Client: The target is the mitochondrial import inner membrane translocase subunit from Mesangiospermae.

Target sequence: MATRDVDDSPELRRLLEQEKEQLMAKQMVSKLTSVCWDKCITSTPGSKLSPGETACLSNCSRRFLDMSTILTKRFKMQ

Starting minibinder: MSPEKLERILEIVEEIRPEAEEFAEENGISEEVLERALEGYPIVHDQFVEERGATPLMVGFVLALFYAAED

Computed backbone of the complex, before any changes:
């Protein structure tokens, strides 16, 4: 029984996995920016971020990275 | 997304790029990080600009901050 052509080429599989990883990373950024936006941007958006809004967004993105790492660690130890 | 819409969104990215570069410099964000952020802009354009009424420039700033957090 013949295998599919996609699985016959390690280089092609590597490229497809890179494309999938890039797409997933961009979708993750989209979701995280949406959450932090709603948390930190409380008024009608202008053309500039205040220092407070910038700090809030930076802190929010950092906290999500820390939380994701902690959750991954806890699930792996289960 | 249609090719015509993508082209218009990319024109918007080029319009905001000078101010996004200034923002990145002010916040210690490298040119490489900013370029990755702006490459992601078309993916999030509708959800912020169309759905939340954000300006494209504000979206660019927020993306730059998020990509910088990974750096």
């Amino acid at each position: 029984m013949a295998t599919r052509d996609v699985d016959d080429s390690p280089e092609l599989r590597r490229l497809l996995e890179q494309e999938k990883e890039q797409l997933m990373a961009k979708q993750m950024v989209s979701k995280l920016t949406s959450v932090c936006w709603d948390k930190c941007i409380t008024s009608t958006p202008g053309s500039k971020l205040s220092p407070g809004e910038t700090a809030c967004l930076s802190n929010c993105s950092r906290r999500f990275l820390d939380m994701s790492t902690i959750l991954t660690k806890r699930f792996k130890m289960q | 997304m249609s090719p015509e819409k993508l082209e218009r969104i990319l024109e918007i990215v080029e319009e905001i790029r000078p101010e996004a570069e200034e923002f990145a410099e002010e916040n210690g964000i490298s040119e490489e990080v900013l370029e990755r952020a702006l490459e992601g802009y078309p993916i999030v354009h509708d959800q912020f600009v169309e759905e939340r009424g954000a300006t494209p420039l504000m979206v660019g700033f927020v993306l730059a901050l998020f990509y910088a957090a990974e750096d």

Consultant: Every structure and change in binding I describe is predicted rather than measured.

Client: For the first round, tell me what the binder edits F48L and F61Q do to affinity.

Consultant: They raise predicted affinity greatly, and this becomes the working design. L48 keeps the phenylalanine's contacts with target T33 and W37, though not S34. Q61 still lies against target L49 and adds a hydrogen bond to its backbone, which phenylalanine cannot make. That may help, but neither edit is tested alone.

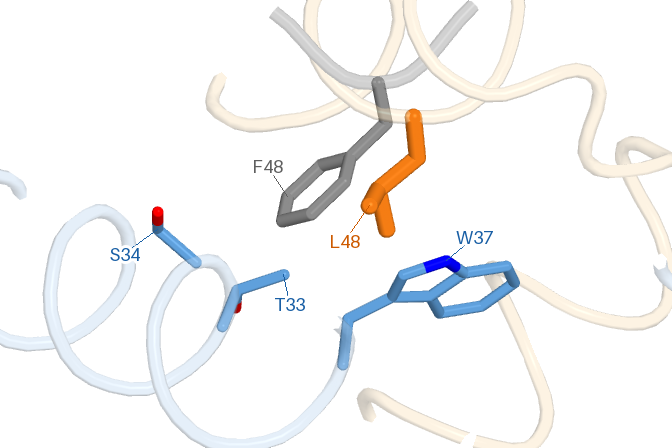
F48L beside target T33, S34 and W37, with the old side chain gray, the new one orange and target residues blue. These views use one predicted model apiece and draw its polar contacts as dashes; the text follows the consensus of the predictions, so the two can differ.

Client: Does I43D with M58Q retain, exceed or fall short of the working design's binding?

Consultant: It is predicted to fall far short. Binder I43 touches target K26, and M58 nestles among target W37 and loop residues P45 to L49. The variant cannot be placed reliably, so I can only infer that polar replacements spoil that packing.

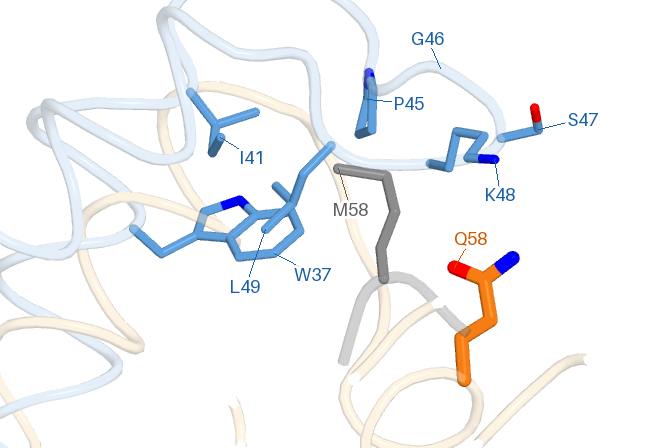
M58Q overlaid on the earlier pose, near target W37, I41 and P45 to L49.

Client: Is V44Q with L65N an upgrade?

Consultant: No, a large predicted downgrade. Q44 only grazes target T33, where valine sat. Binder N65 trades leucine's packing against target T54 and L57 for hydrogen bonds to S58 and the T54 backbone. Polar groups must shed water to pair up, so these bonds may not repay the lost hydrophobic contact.

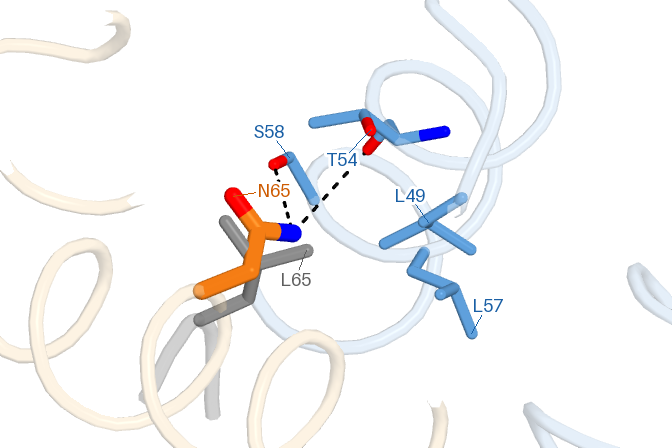
Binder L65N beside target L49, T54, L57 and S58.

Client: Is R52K with M58T expected to keep, gain or lose binding?

Consultant: It is expected to lose a great deal. K52 preserves the salt bridge to target D38 but drops arginine's hydrogen bond to S34. The shorter T58 bonds to the backbone of target G46, yet gives up methionine's contacts with S47 and K48. Either loss could matter.

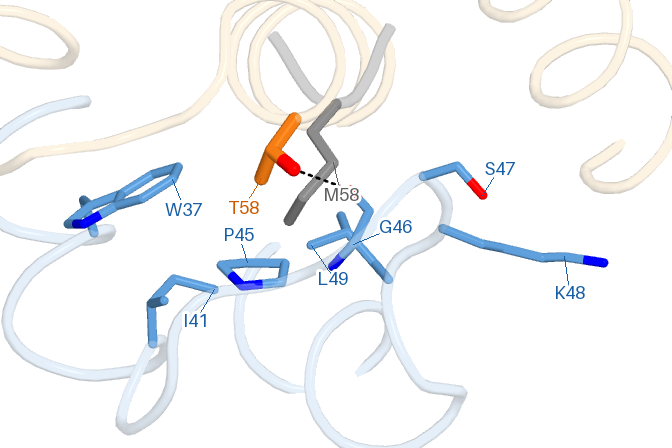
M58T beside target W37, I41 and P45 to L49.

Client: Is L48K likely to strengthen binding?

Consultant: No, it is predicted to weaken it sharply. Lysine touches target T33 and W37 just as leucine does, but probably pays for partly burying its charge. Nearby, binder Q47 and R52 lose hydrogen bonds to the target's S30 backbone and S34, respectively.

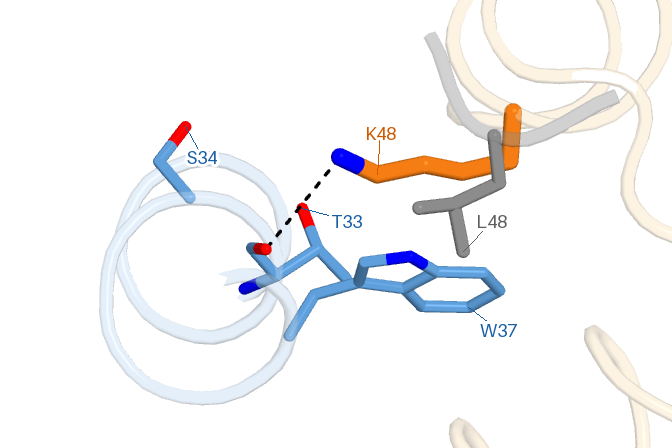
L48K beside target T33, S34 and W37.

Client: Is E70M neutral as far as binding goes?

Consultant: No, it is predicted to be beneficial, and it joins the working design. Glutamate hardly reaches target L65, whereas methionine settles against target M28, V29 and L65. A nonpolar chain seems to suit this greasy patch, even though binder Q47 loses its hydrogen bonds to target S30.

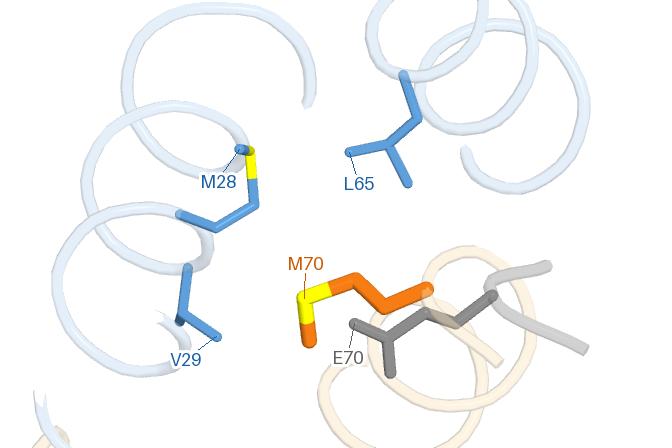
E70M beside target M28, V29 and L65.

Client: Tell me what L57Q with L65Y does to affinity.

Consultant: It lowers computed affinity steeply. Binder Q57 gives up leucine's contact with target K48 and just brushes S47. Binder Y65 keeps target T54 but loses target L57, perhaps because the rigid ring fits poorly. Both edits thin the packing.

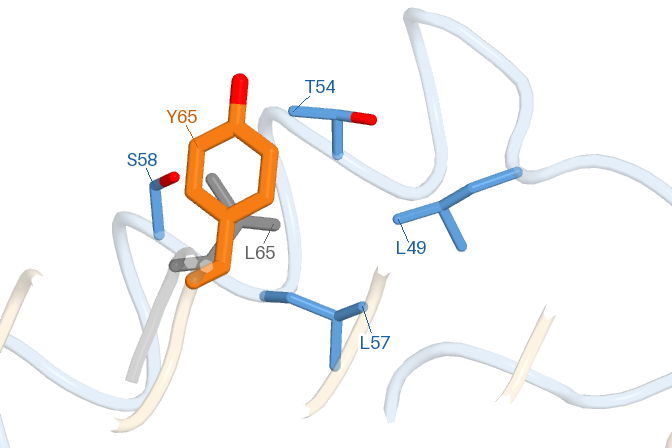
Binder L65Y beside target L49, T54, L57 and S58.

Client: Does Q47A with M58R retain, exceed or fall short of the working design's binding?

Consultant: It falls short in the prediction. Q47 only skims target S30 and T33, and alanine makes no lasting contact. R58 keeps target W37 and L49, loses I41 and forms a salt bridge with E53. That charge pair apparently does not make up for what the edits cost.

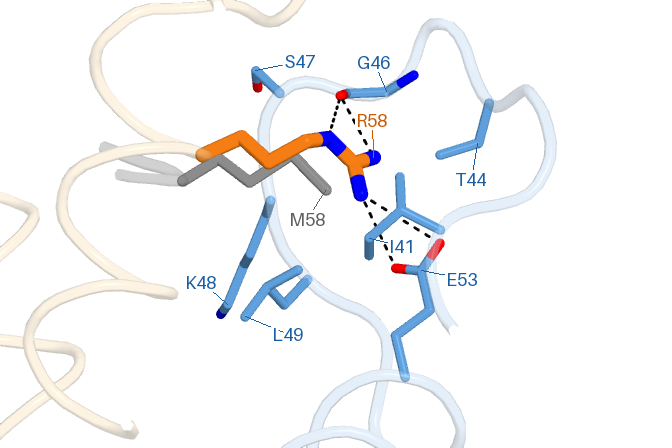
M58R near target I41, L49 and E53.

Client: Is L65N with A69M an upgrade?

Consultant: No, a severe downgrade as modelled. Binder N65 again exchanges packing on target T54 and L57 for a hydrogen bond to S58. M69 reaches target R62, where alanine lightly met target S61 and L65. Two poor rounds sharing L65N cast suspicion on it without isolating it.

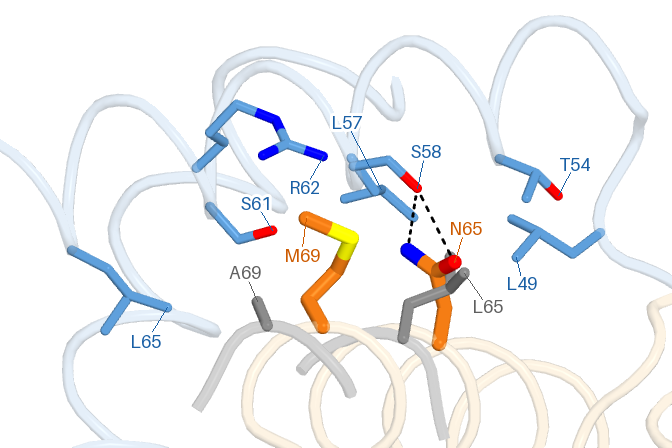
Binder L65N and A69M near target T54, L57, S58, S61, R62 and L65.

Client: Should I expect I43L with L57K to keep, gain or lose binding?

Consultant: It is expected to keep it, and the working design stands. L43 meets target K26 as isoleucine does. Binder K57 loses leucine's contact with target K48 and only grazes S47, which suggests that contact is dispensable.

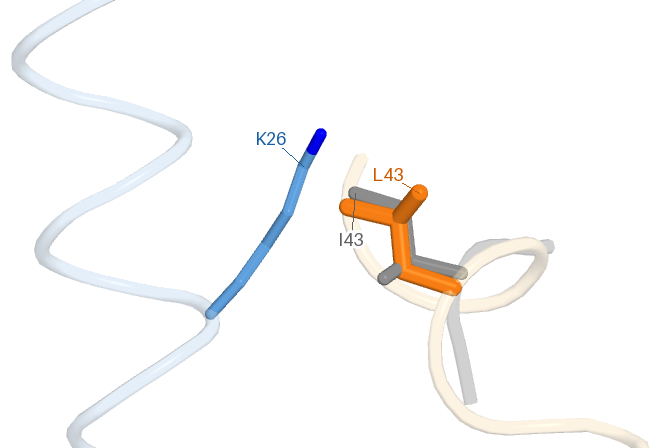
I43L beside target K26.

Client: Is I43L alone likely to strengthen binding?

Consultant: No, it is predicted to be about neutral, so it is not carried forward. Both isomers rest against target K26, which appears indifferent to where the side chain branches.

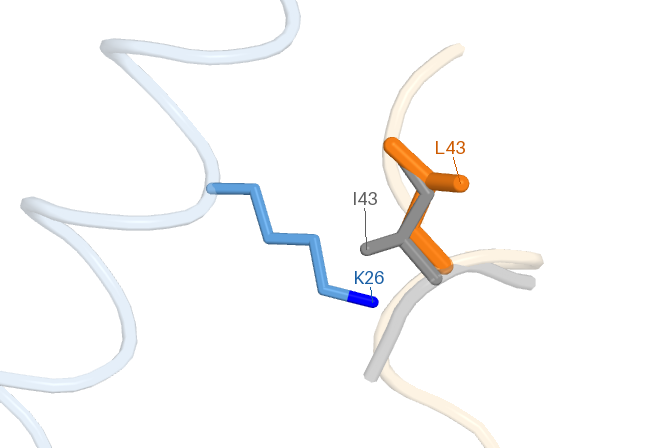
The single edit I43L beside target K26.

Client: Is A54F with V62L a neutral change?

Consultant: No, it is computed to be very detrimental. F54 adds target T33 to alanine's contact with W37, and L62 keeps target W37 while moving from L49 to L57. Meanwhile binder L48 and R52 both come off target W37, and binder F23 leaves target L49. The added bulk may crowd out its neighbors.

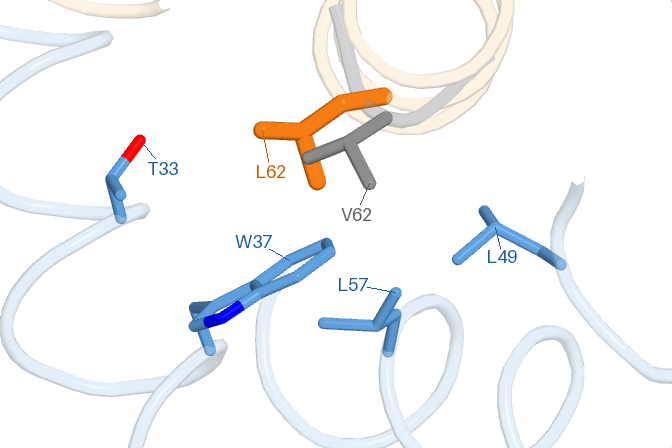
V62L beside target T33, W37, L49 and L57.

Client: Tell me what L65I with M70V does to affinity.

Consultant: It lowers predicted affinity. Binder I65 keeps target T54 and L57 and adds S58. V70 still touches target L65 but loses methionine's contacts with M28 and V29. Shorter reach is a plausible cause, though isoleucine's shape could also contribute.

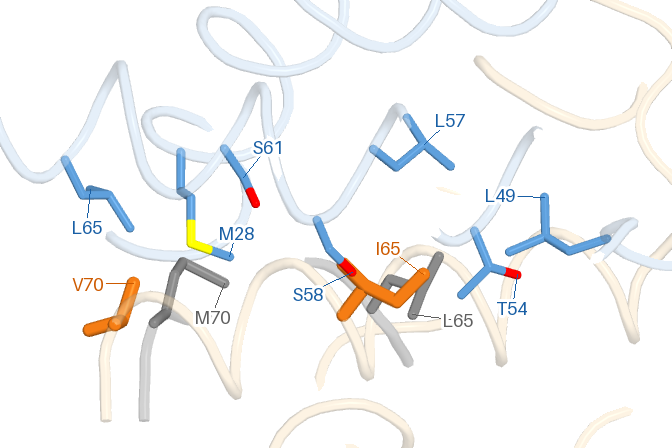
Binder L65I and M70V near target M28, T54, L57, S58 and L65.

Client: Does A54V with F66K retain, exceed or fall short of the working design's binding?

Consultant: It is predicted to fall far short, with no dependable placement on the target. Binder A54 lies against target W37, and F66 against target L32, T33, C36, L57 and S61. A charge in that largely nonpolar site could be costly, but there are no new contacts to confirm it.

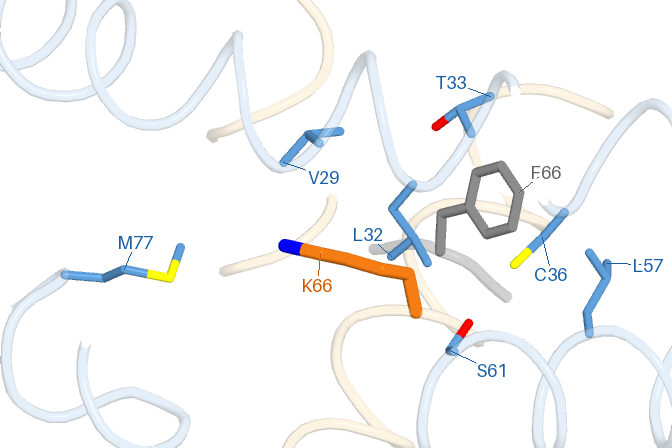
F66K near target L32, T33, C36, L57 and S61.

Client: Is R52T with Q61Y an upgrade?

Consultant: No, a major predicted downgrade, and again the binding arrangement is uncertain. Threonine cannot reproduce R52's salt bridge to target D38, and tyrosine removes the Q61 amide that bonds to the backbone of target L49. Either might unsettle the interface.

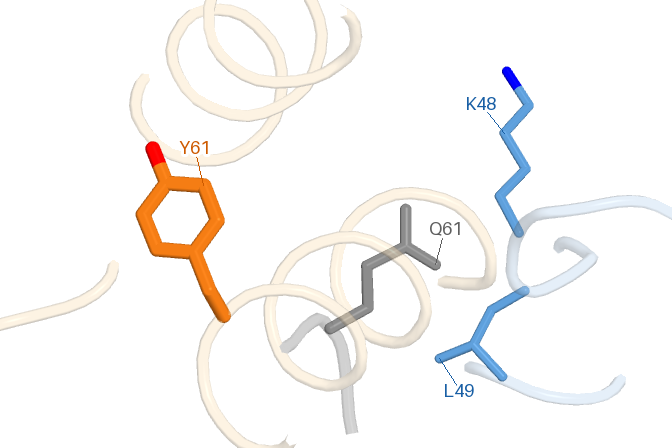
Q61Y overlaid on the earlier pose, beside target K48 and L49.

Client: Is I43G with F66V expected to keep, gain or lose binding?

Consultant: It is expected to gain, and both edits enter the working design. Glycine gives up target K26, while V66 touches just target V29 and L32 in place of phenylalanine's broad footprint. Binder Q47 and R52 regain hydrogen bonds to target S30 and S34. Less bulk may let the helices seat better, though I cannot credit either edit alone.

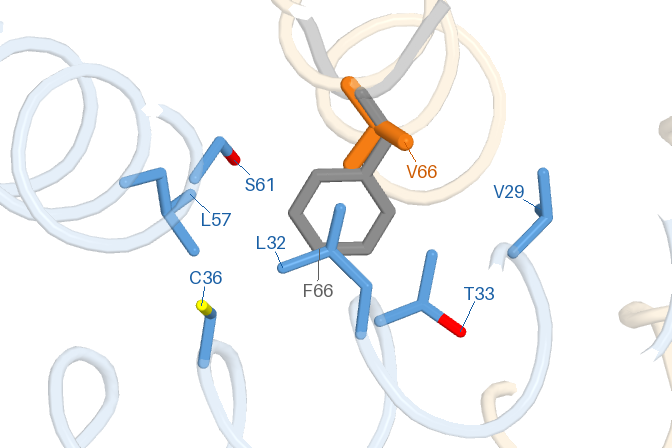
F66V near target V29, L32, T33, C36, L57 and S61.

Client: Is R52Q likely to strengthen binding?

Consultant: No, it weakens modelled binding drastically. Arginine lies against target W37, hydrogen bonds to S34 and pairs with D38. With glutamine the binder shifts, and Q52 bonds to target S68 instead. Arginine's length and charge seem to hold the binder in position.

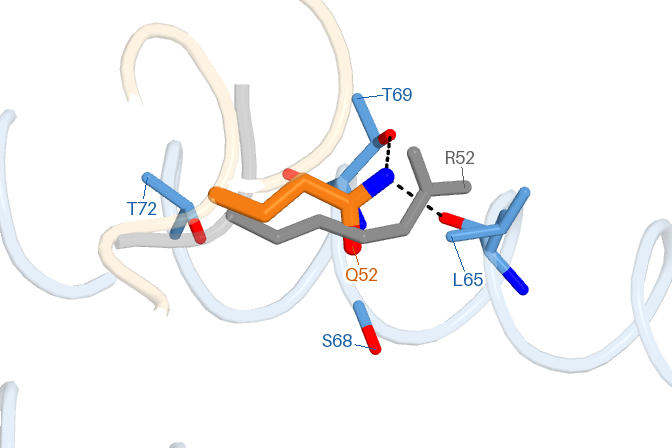
R52Q near target L65, S68, T69 and T72, with the old binder overlaid on the new pose.

Client: Is T55Q with M58N neutral for binding?

Consultant: No, it is predicted to be highly detrimental. Q55 loses threonine's hydrogen bond to the backbone of target S47. The binder moves, leaving N58 faintly touching target A25, where methionine held W37 and the loop. Together the edits appear to release that loop.

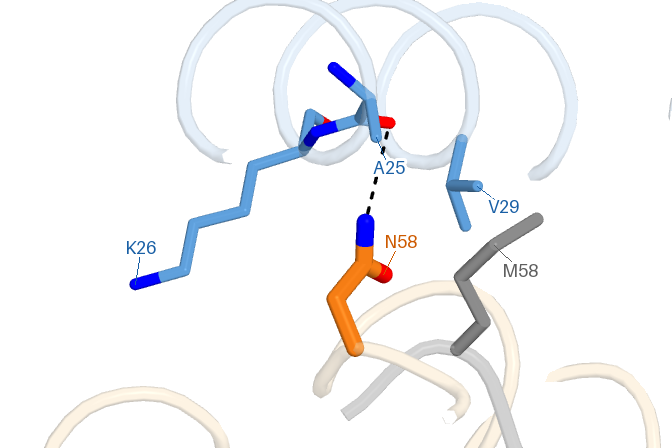
M58N near target A25, K26 and V29, with the old binder overlaid on the new pose.

Client: Tell me what N27E with M70R does to affinity.

Consultant: It lowers predicted affinity greatly. Binder position 27 scarcely meets target T54 either way. R70 keeps target L65 but loses V29, consistent with that patch preferring a nonpolar partner, although the new charge at 27 may also count.

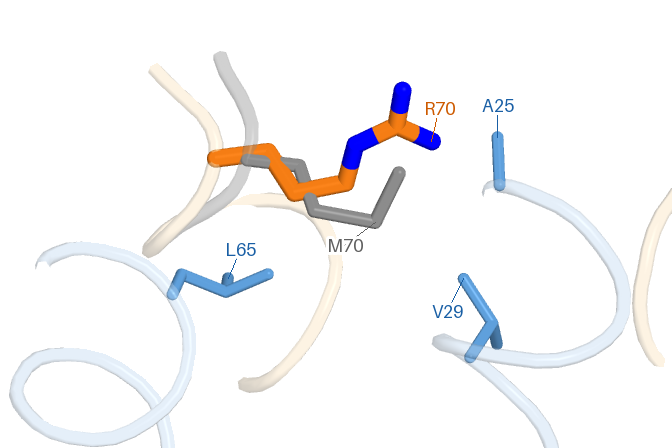
M70R beside target A25, V29 and L65.

Client: Which design ranks highest overall?

Consultant: The one carrying I43G, F48L, F61Q, F66V and E70M. It is predicted to bind far better than the start, with a confidently modelled interface.

Its sequence: MSPEKLERILEIVEEIRPEAEEFAEENGISEEVLERALEGYPGVHDQLVEERGATPLMVGQVLALVYAAMD

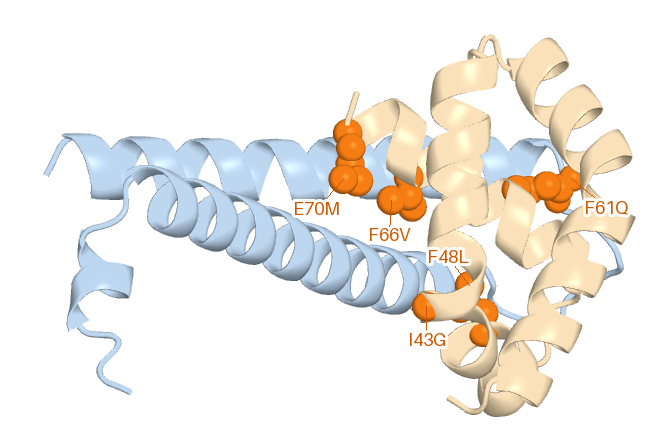
The final complex, with the target pale blue, the binder pale orange and side chains that differ from the start as orange spheres.

Client: What does this target want from a binder?

Consultant: The predictions favor surrounding target W37 with binder L48, R52, A54, M58 and V62. Single edits give the clearest guidance: leucine over lysine at 48, arginine at 52 to reach target S34 and D38, and a long nonpolar chain at 70 for target V29 and L65.

Paired edits more tentatively favor binder T55, M58 and Q61 along the target loop, combining flexible packing with bonds to its backbone. They also favor leucine at binder 65 against target T54 and L57, and compact nonpolar residues at binder 54, 62 and 66. Binder positions 43 and 57 appear more forgiving.

They disfavor charged or polar replacements at the main hydrophobic contacts, extra bulk around target W37, and giving up good packing for a new hydrogen bond or salt bridge.